# Reading a nanobody interface on ThiS

How does a binder cover a greasy surface that has charges set into it? This site on ThiS, a sulfur carrier protein from Veillonella, poses that problem: valines and isoleucines lie beside glutamates, which are costly to remove from water. The binder is a nanobody, numbered sequentially rather than by an antibody scheme. All structures and binding effects here are inferred by computation, not observed.

Target sequence: MEIIVNGESKLVVSNQLSVILDALGYTGKRFVVELNGVIISKETYTTTVLTAADRLEIVSFVGGG

Starting nanobody: DVQLVESGGGLVQPGGSLRLSCAASESNFSLYMMAWYRQGPGEQRELVAVIFASRYEVYADSVKGRFTISRDNAKNMVYLLMSNLRPEDTAVYYCNRNPNGPWGQGTQVTVSS

Computed backbone of the complex, before any changes:
Amino acid sequence: MEIIVNGESKLVVSNQLSVILDALGYTGKRFVVELNGVIISKETYTTTVLTAADRLEIVSFVGGG
Amino acid sequence: DVQLVESGGGLVQPGGSLRLSCAASESNFSLYMMAWYRQGPGEQRELVAVIFASRYEVYADSVKGRFTISRDNAKNMVYLLMSNLRPEDTAVYYCNRNPNGPWGQGTQVTVSS
């Protein structure tokens, strides 16, 4: 499915946020995730499900890009 | 289609303060995060501060406690209040909503005694 990550369309093979974050390289680092204008806590990454055209805004400082 | 105009830069003494402004010409401004970046001479552009649509704020370690990002969604404006400025803060400062999108001309901040 296609979602928008930091203003760019990305094709993802999972709808689970935790899997998507791993695929995008956000592992083992401090980062902040906002889904459709709502900050998502780390504790809910595995239970958060995305749908097509959802907006992810992700930021990580130093080495995260 | 997105235009970003940075302003408010200048020459300031160490320990001084400046407030940068970013005007965005886009009606969907409130839906996206906004960020300030900076690029010093011969350096890569680095992320300084982010303010999310939810108003959550994130800062680079080098500026925590000294810089404050804010936004005015009614005016499509983002601000960076810089306090206790140091020579290493000298850079061209840019605002952007999309790190891969087009960049404005930036605004020069020079901290020198």
């Amino acid at each position: 499915m296609e979602i928008i990550v930091n203003g760019e369309s990305k094709l993802v093979v999972s709808n689970q946020l935790s899997v998507i974050l791993d695929a995008l390289g956000y592992t083992g680092k401090r980062f902040v995730v906002e889904l459709n204008g709502v900050i998502i806590s780390k504790e809910t990454y595995t239970t958060t499900v995305l749908t097509a055209a959802d907006r992810l805004e992700i930021v990580s400082f130093v080495g995260g890009g | 289609d997105v235009q970003l105009v940075e302003s408010g830069g200048g020459l300031v003494q160490p320990g001084g303060s400046l407030r940068l402004s970013c005007a965005a010409s886009e009606s969907n401004f409130s839906l996206y995060m906004m960020a300030w970046y900076r690029q010093g001479p011969g350096e890569q552009r680095e992320l300084v501060a982010v303010i999310f649509a939810s108003r959550y704020e994130v800062y680079a370690d080098s500026v925590k406690g000294r810089f404050t990002i804010s936004r005015d969604n009614a005016k499509n404006m983002v601000y960076l209040l810089m306090s206790n400025l140091r020579p290493e803060d000298t850079a061209v400062y840019y605002c952007n909503r999309n790190p891969n999108g087009p960049w404005g001309q930036g605004t020069q901040v020079t901290v020198s005694s």

At the start, the binder's CDR2 loop sets Val50, Phe52, Tyr56 and Val58 against the target's strands and neighbouring loops, while Ala53 and Ser54 hydrogen-bond to target Glu34. In CDR1, Met33 meets target Glu57.

Each variant is compared with the template, the best design so far, and its swaps are kept only if it does better. Residues belong to the binder unless marked as the target's.

## CDR2 and its neighbours

Do Ser54Lys and Tyr56Asn make the binder stick better?

Result: No, predicted binding is worse. In the template, Ser54 hydrogen-bonds to target Glu34 and Tyr56 covers target Val32 and Ile39. The variant cannot be placed reliably, so its contacts are unknown. Small, polar asparagine is plausibly a poor cover for those hydrophobic residues.

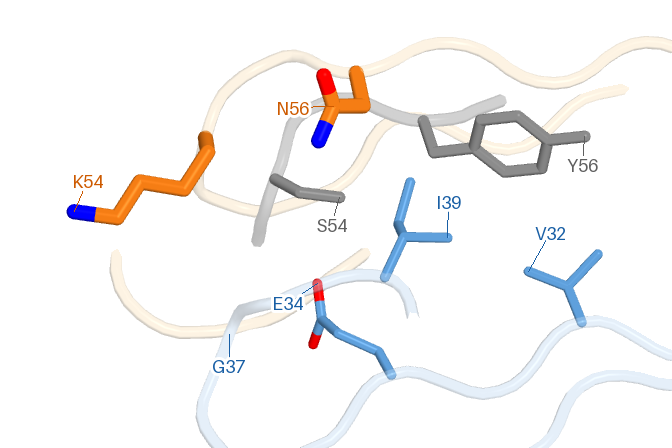
Tyr56Asn and Ser54Lys near target Val32, Glu34 and Ile39, with old side chains gray, new ones orange and target residues blue. Dashes in these pictures mark polar contacts in a single prediction; the discussion ignores those that don't recur across predictions.

How do Phe52Tyr and Asn98His affect the favourability of binding?

Result: It is predicted to go down. Phe52 lies against target Val32, Glu34, Ile39, Glu57 and Val59, whereas Asn98 only grazes target Asn6. No dependable arrangement emerges, but an added hydroxyl may be hard to accommodate in such crowded surroundings.

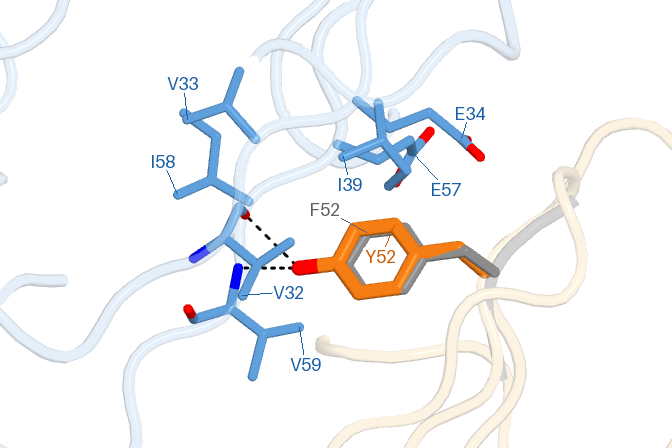
Phe52Tyr among target Val32, Glu34, Ile39, Glu57 and Val59.

True or false: the Asn98Ser, Pro99Asp variant binds about as well as the template?

Result: True, as modelled. Position 98 gives up its faint touch on target Asn6, and position 99 has no lasting contact before or after. These CDR3 residues seem to contribute little as they stand.

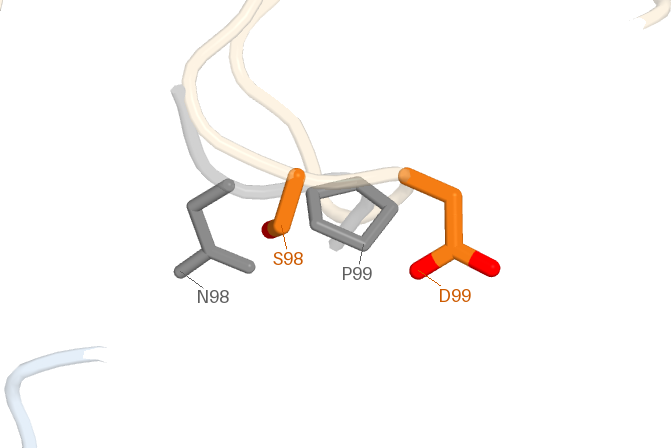
Asn98Ser and Pro99Asp, with the old binder laid onto the new pose and no target residue close enough to draw.

What consequence do Phe52Leu and Ser54Thr have?

Result: Computed binding becomes weaker, and the variant's placement is uncertain. Leucine is hydrophobic but lacks the broad ring that reaches from target Ile39 to Val59. Threonine keeps a hydroxyl but adds a branch beside target Glu34. Either could be responsible.

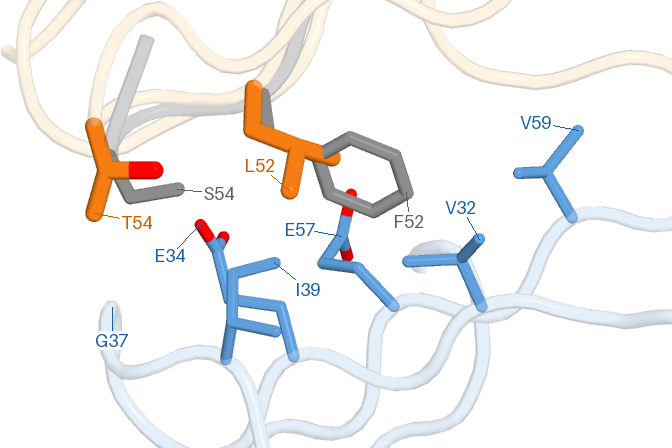
Phe52Leu and Ser54Thr laid onto the earlier pose, near target Val32, Glu34, Ile39 and Val59.

Are Ala53Lys, Ser54Gln, Tyr56Asn and Tyr59Glu a help, a hindrance or neither?

Result: A large predicted hindrance, with no trustworthy pose. Longer side chains replace the small ones whose backbone bonds to target Glu34, and the ring over target Val32 and Ile39 disappears again. Tyr59 only skims target Phe61. The blame cannot be divided.

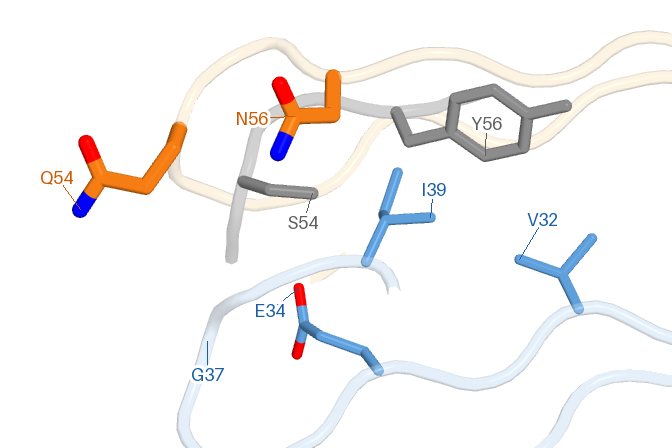
Tyr56Asn and Ser54Gln near target Val32, Glu34, Gly37 and Ile39.

What happens with Leu31Phe, Met33Phe, Ser54Arg and Tyr56Phe?

Result: Predicted binding goes down, and the fit is unresolved. Leu31 hardly reaches target Arg55, and Phe56 retains a ring. More suspect are rigid phenylalanine where flexible Met33 lies along target Glu57, and bulky arginine at 54, despite a charge that complements target Glu34.

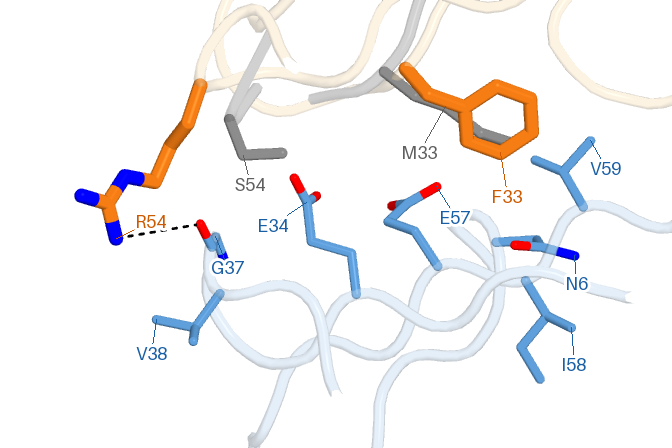
Met33Phe and Ser54Arg near target Asn6, Glu34, Glu57 and Val59.

Do Val50Trp and Ser54Gly improve the binder's hold?

Result: No, the expected hold is far worse. Val50 rests directly on target Val59, where tryptophan may simply be too large. Glycine also removes the hydroxyl that bonds to target Glu34. Without a credible pose, this pair alone cannot tell us which matters.

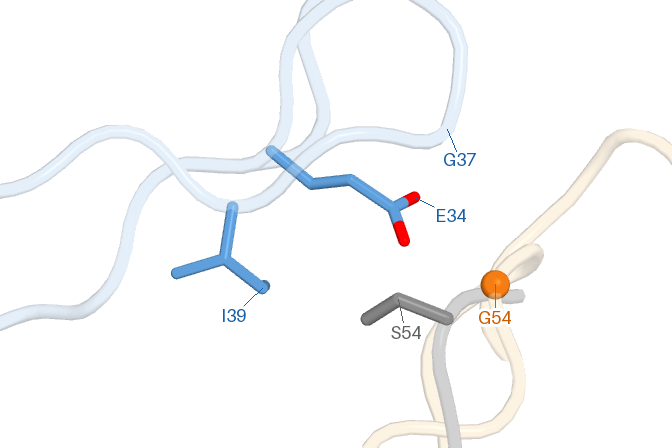
Ser54Gly near target Glu34, Gly37 and Ile39.

## CDR1 and CDR3

How is binding affected by Asn28Ser, Leu31Arg, Arg55Gly and Asn98His?

Result: It is essentially unaffected in the prediction. The new residues at 28, 31 and 55 make no persistent contact. His98 brushes target Ile58 and Val59, and Pro99 settles against target Asn6. Meanwhile, Met33 and Ser54 lose their backbone bonds and Phe52 leaves target Ile39, so gains and losses may cancel.

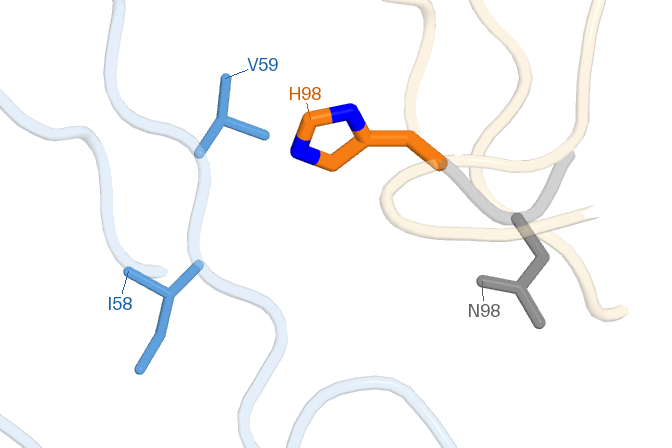
Asn98His near target Ile58 and Val59, with the old binder laid onto the new pose.

True or false: the Met33Lys, Tyr56Phe, Asn98His, Pro99Lys variant binds about as well as the template?

Result: False; it is predicted to bind better and becomes the template. Lys33 keeps methionine's backbone bond and side-chain contact with target Glu57, adding a salt bridge to it and a hydrogen bond to target Asn6. Lysine thus offers a similar flexible stalk with a useful charged tip. Phe56 still covers target Val32 and Ile39, His98 leans on target Asn6, and Lys99 just reaches target Gly65. Lys33 is the likeliest contributor, though it is not tested alone.

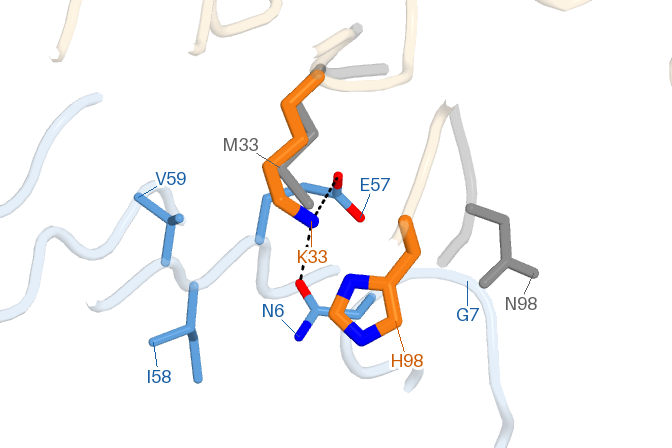
Met33Lys and Asn98His near target Asn6, Glu57, Ile58 and Val59.

What follows from Tyr32His and Gly101Ser?

Result: Modelled binding becomes stronger, and both swaps enter the template. Tyr32 only grazes target Glu57, while the smaller histidine lightly touches target Gly7 and Arg55 as well. Position 101 forms no lasting contact either way. Such faint changes do not really explain the gain.

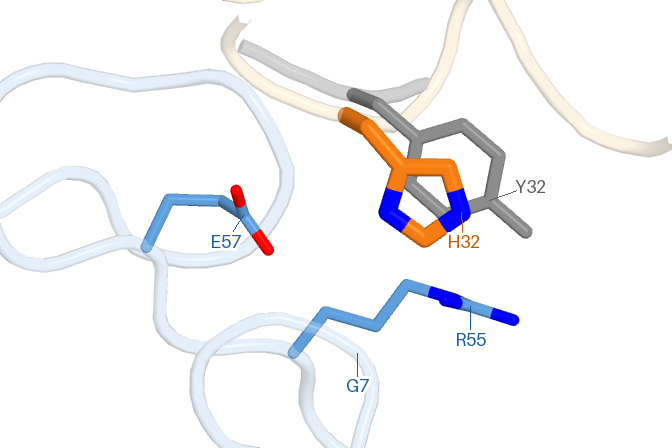
Tyr32His near target Gly7, Arg55 and Glu57.

What is the verdict on His32Tyr with Tyr59Leu: help, hindrance or neither?

Result: A hindrance, by prediction. Restoring tyrosine at 32 loses the light touch on target Arg55, while Leu59 skims target Phe61 much as tyrosine does. This fits a preference for histidine over tyrosine at 32, although Leu59 may share the cost.

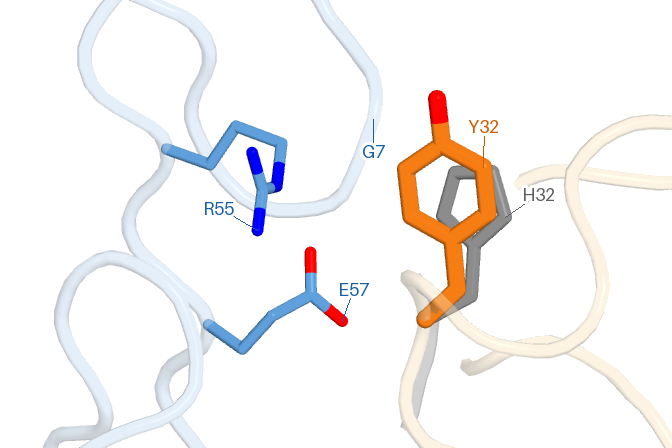
His32Tyr near target Gly7, Arg55 and Glu57.

## The hydrophobic patch and its polar rim

What happens in the Leu31Arg, Val50Trp variant?

Result: Computed binding falls steeply, with no reliable placement. Leu31 now rests against target Arg55, so arginine could bring like charges together, though an earlier variant tolerates it. Trp50 appears in another large loss, strengthening the inference that there is little room over target Val59.

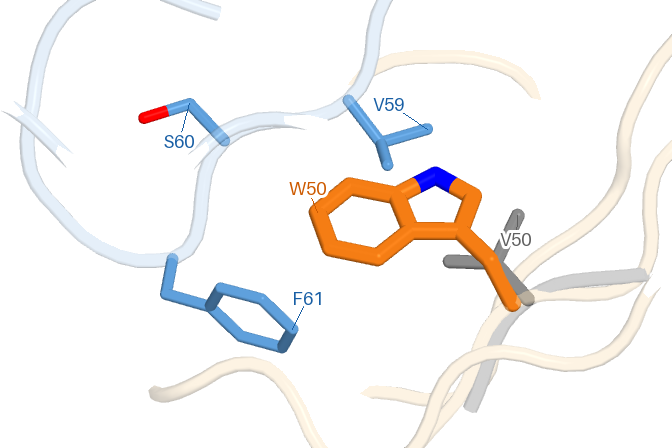
Val50Trp near target Val59, Ser60 and Phe61.

Do Phe52Gly and Ser54Pro make the binder stick better?

Result: No, predicted binding is far worse, and no pose is convincing. Glycine removes the ring that spans target Val32, Ile39 and Val59. Proline has neither a backbone NH nor a hydroxyl to offer target Glu34. Hydrophobic and polar contacts probably suffer together.

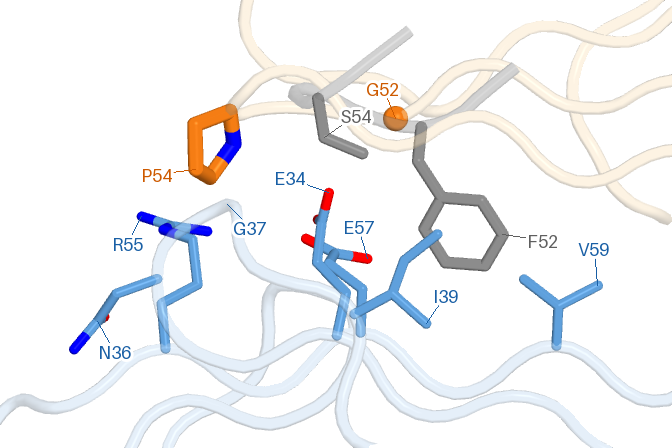
Phe52Gly and Ser54Pro near target Glu34, Ile39, Glu57 and Val59.

How do Leu31Tyr, Lys33Thr, Ala53Lys and Tyr59Glu affect the favourability of binding?

Result: It drops sharply in the model. Thr33 still hydrogen-bonds to target Glu57, but the salt bridge, backbone bond and contacts with target Asn6 and Val59 are gone. Lys53 loses the backbone bond to target Glu34 and forms no salt bridge: opposite charges also need suitable geometry. Tyr31 leaves target Arg55, Glu59 only brushes target Arg30 and Phe61, and His98 shifts from target Asn6 to Val59.

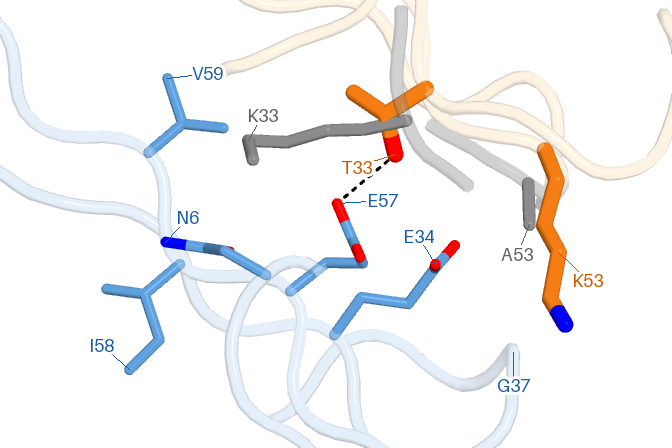
Lys33Thr and Ala53Lys near target Asn6, Glu34, Glu57 and Val59.

True or false: the Ser54Gly, Tyr59Phe variant binds about as well as the template?

Result: True, according to the prediction, so the template stays. Gly54 loses the side-chain hydrogen bond to target Glu34 but keeps the backbone one, and Phe59 still skims target Phe61. The serine hydroxyl seems dispensable, which points toward Trp50 in the earlier Val50Trp, Ser54Gly loss.

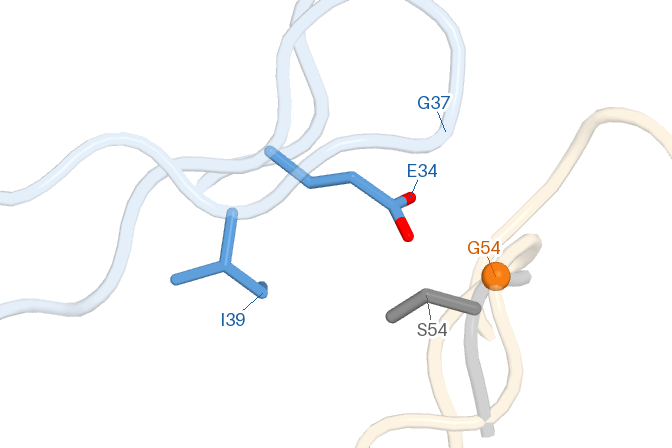
Ser54Gly beside target Glu34, Gly37 and Ile39.

What consequence do Leu31Tyr and His32Tyr have?

Result: Binding is expected to weaken. Tyr31 only grazes target Arg55, against which leucine sits firmly, and Tyr32 retains just a faint contact with target Glu57. The larger rings appear to fit this polar edge less closely.

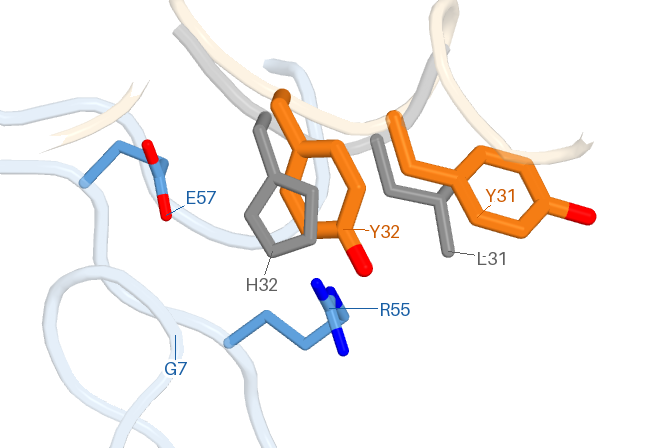
His32Tyr and Leu31Tyr near target Gly7, Arg55 and Glu57.

Do Leu31His, Val50Glu, Phe56Asn and Val58Glu help, hinder or do neither?

Result: They greatly hinder predicted binding, leaving the arrangement uncertain. Leu31's contact with target Arg55 is put at risk, and polar or charged groups replace the cover over target Val32, Ile39, Val59 and Phe61. Burying glutamates against hydrophobic residues would strip away their water with little in return.

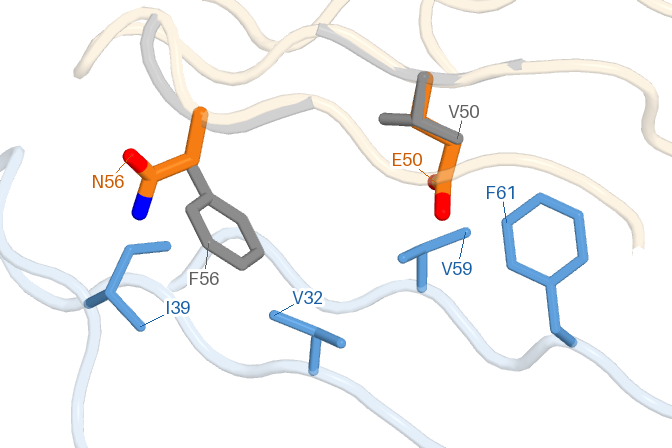
Val50Glu and Phe56Asn laid onto the earlier pose, near target Val32, Ile39, Val59 and Phe61.

What happens with His32Arg and Val58Thr?

Result: Predicted binding goes up, and this variant becomes the template. Where histidine makes only glancing contacts, Arg32 lies along target Glu57, forms a salt bridge with it and hydrogen-bonds to the backbone of target Asn6. Thr58, shaped much like valine, stays against target Phe61. Arginine's reach and charge are the probable explanation, although the swaps come together.

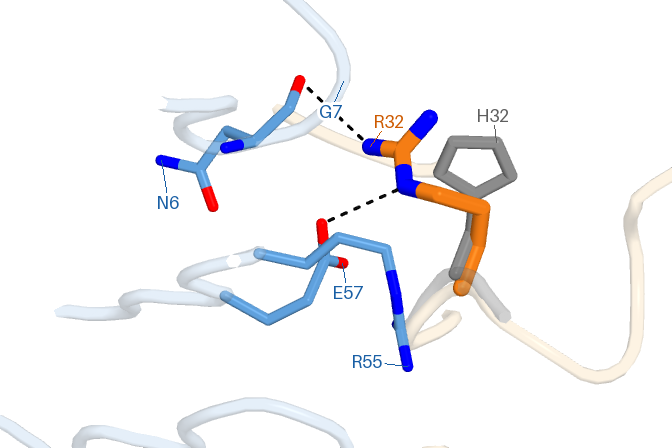
His32Arg near target Asn6, Gly7, Arg55 and Glu57.

Do Arg32Tyr, Ala53Lys, Ser54Gln and Tyr59Phe improve binding?

Result: No, computed binding is far worse, and the variant has no dependable pose. Tyrosine cannot reproduce Arg32's salt bridge, and longer side chains may disturb the turn beside target Glu34. Tyr59 now bonds to target Arg30 through its backbone, which phenylalanine could in principle preserve.

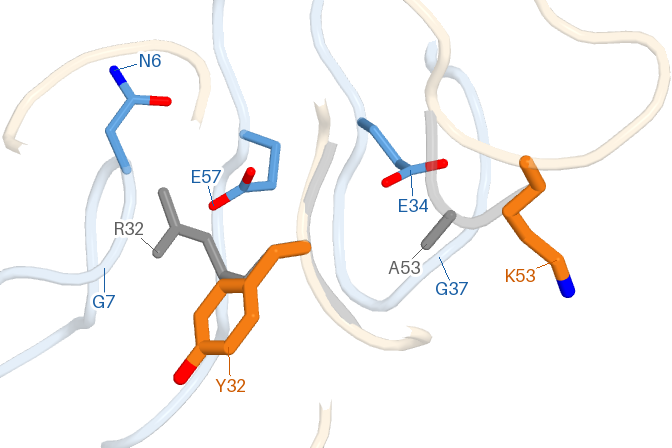
Arg32Tyr and Ala53Lys laid onto the earlier pose, near target Asn6, Glu34 and Glu57.

## The whole interface

The best design is the His32Arg, Val58Thr variant. Relative to the start, it carries Tyr32Arg, Met33Lys, Tyr56Phe, Val58Thr, Asn98His, Pro99Lys and Gly101Ser. Its predicted binding is far better, with moderate confidence in the modelled interface.

Final nanobody: DVQLVESGGGLVQPGGSLRLSCAASESNFSLRKMAWYRQGPGEQRELVAVIFASRFETYADSVKGRFTISRDNAKNMVYLLMSNLRPEDTAVYYCNRHKNSPWGQGTQVTVSS

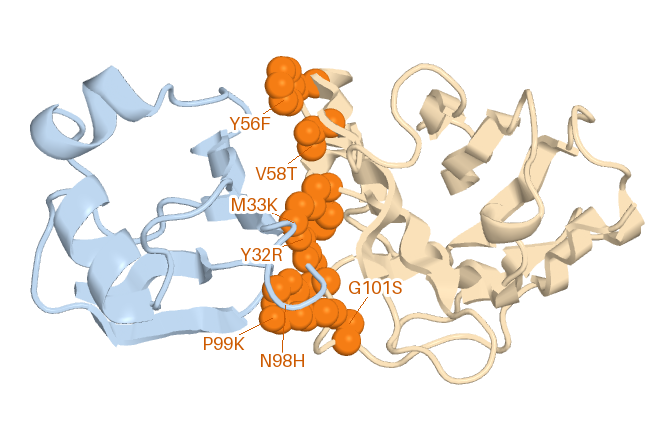
The final complex, with the target pale blue, the binder pale orange and side chains that differ from the start as orange spheres.

The predictions favor a hydrophobic centre with well-placed polar partners around it, though the grouped swaps make each preference an inference. Target Val32, Ile39 and Val59 are best covered by Phe52, an aromatic ring at 56 and compact Val50. Target Phe61 accepts valine or threonine at 58, supported by framework Leu47 and Ala60.

Target Glu57 and Asn6 suit long, positive side chains, Arg32 and Lys33. Target Glu34 instead suits backbone hydrogen bonds from small residues: alanine at 53 and serine or glycine at 54. At the margins, Leu31 meets target Arg55, Asp61 pairs with target Arg30, His98 rests on target Asn6, and Lys99 reaches the target's glycine tail.

The predictions argue against replacing Phe52, putting tryptophan at 50, placing glutamate or asparagine over the hydrophobic patch, returning tyrosine to 32, or lengthening the side chains at 53 and 54, even with a charge that seems to match.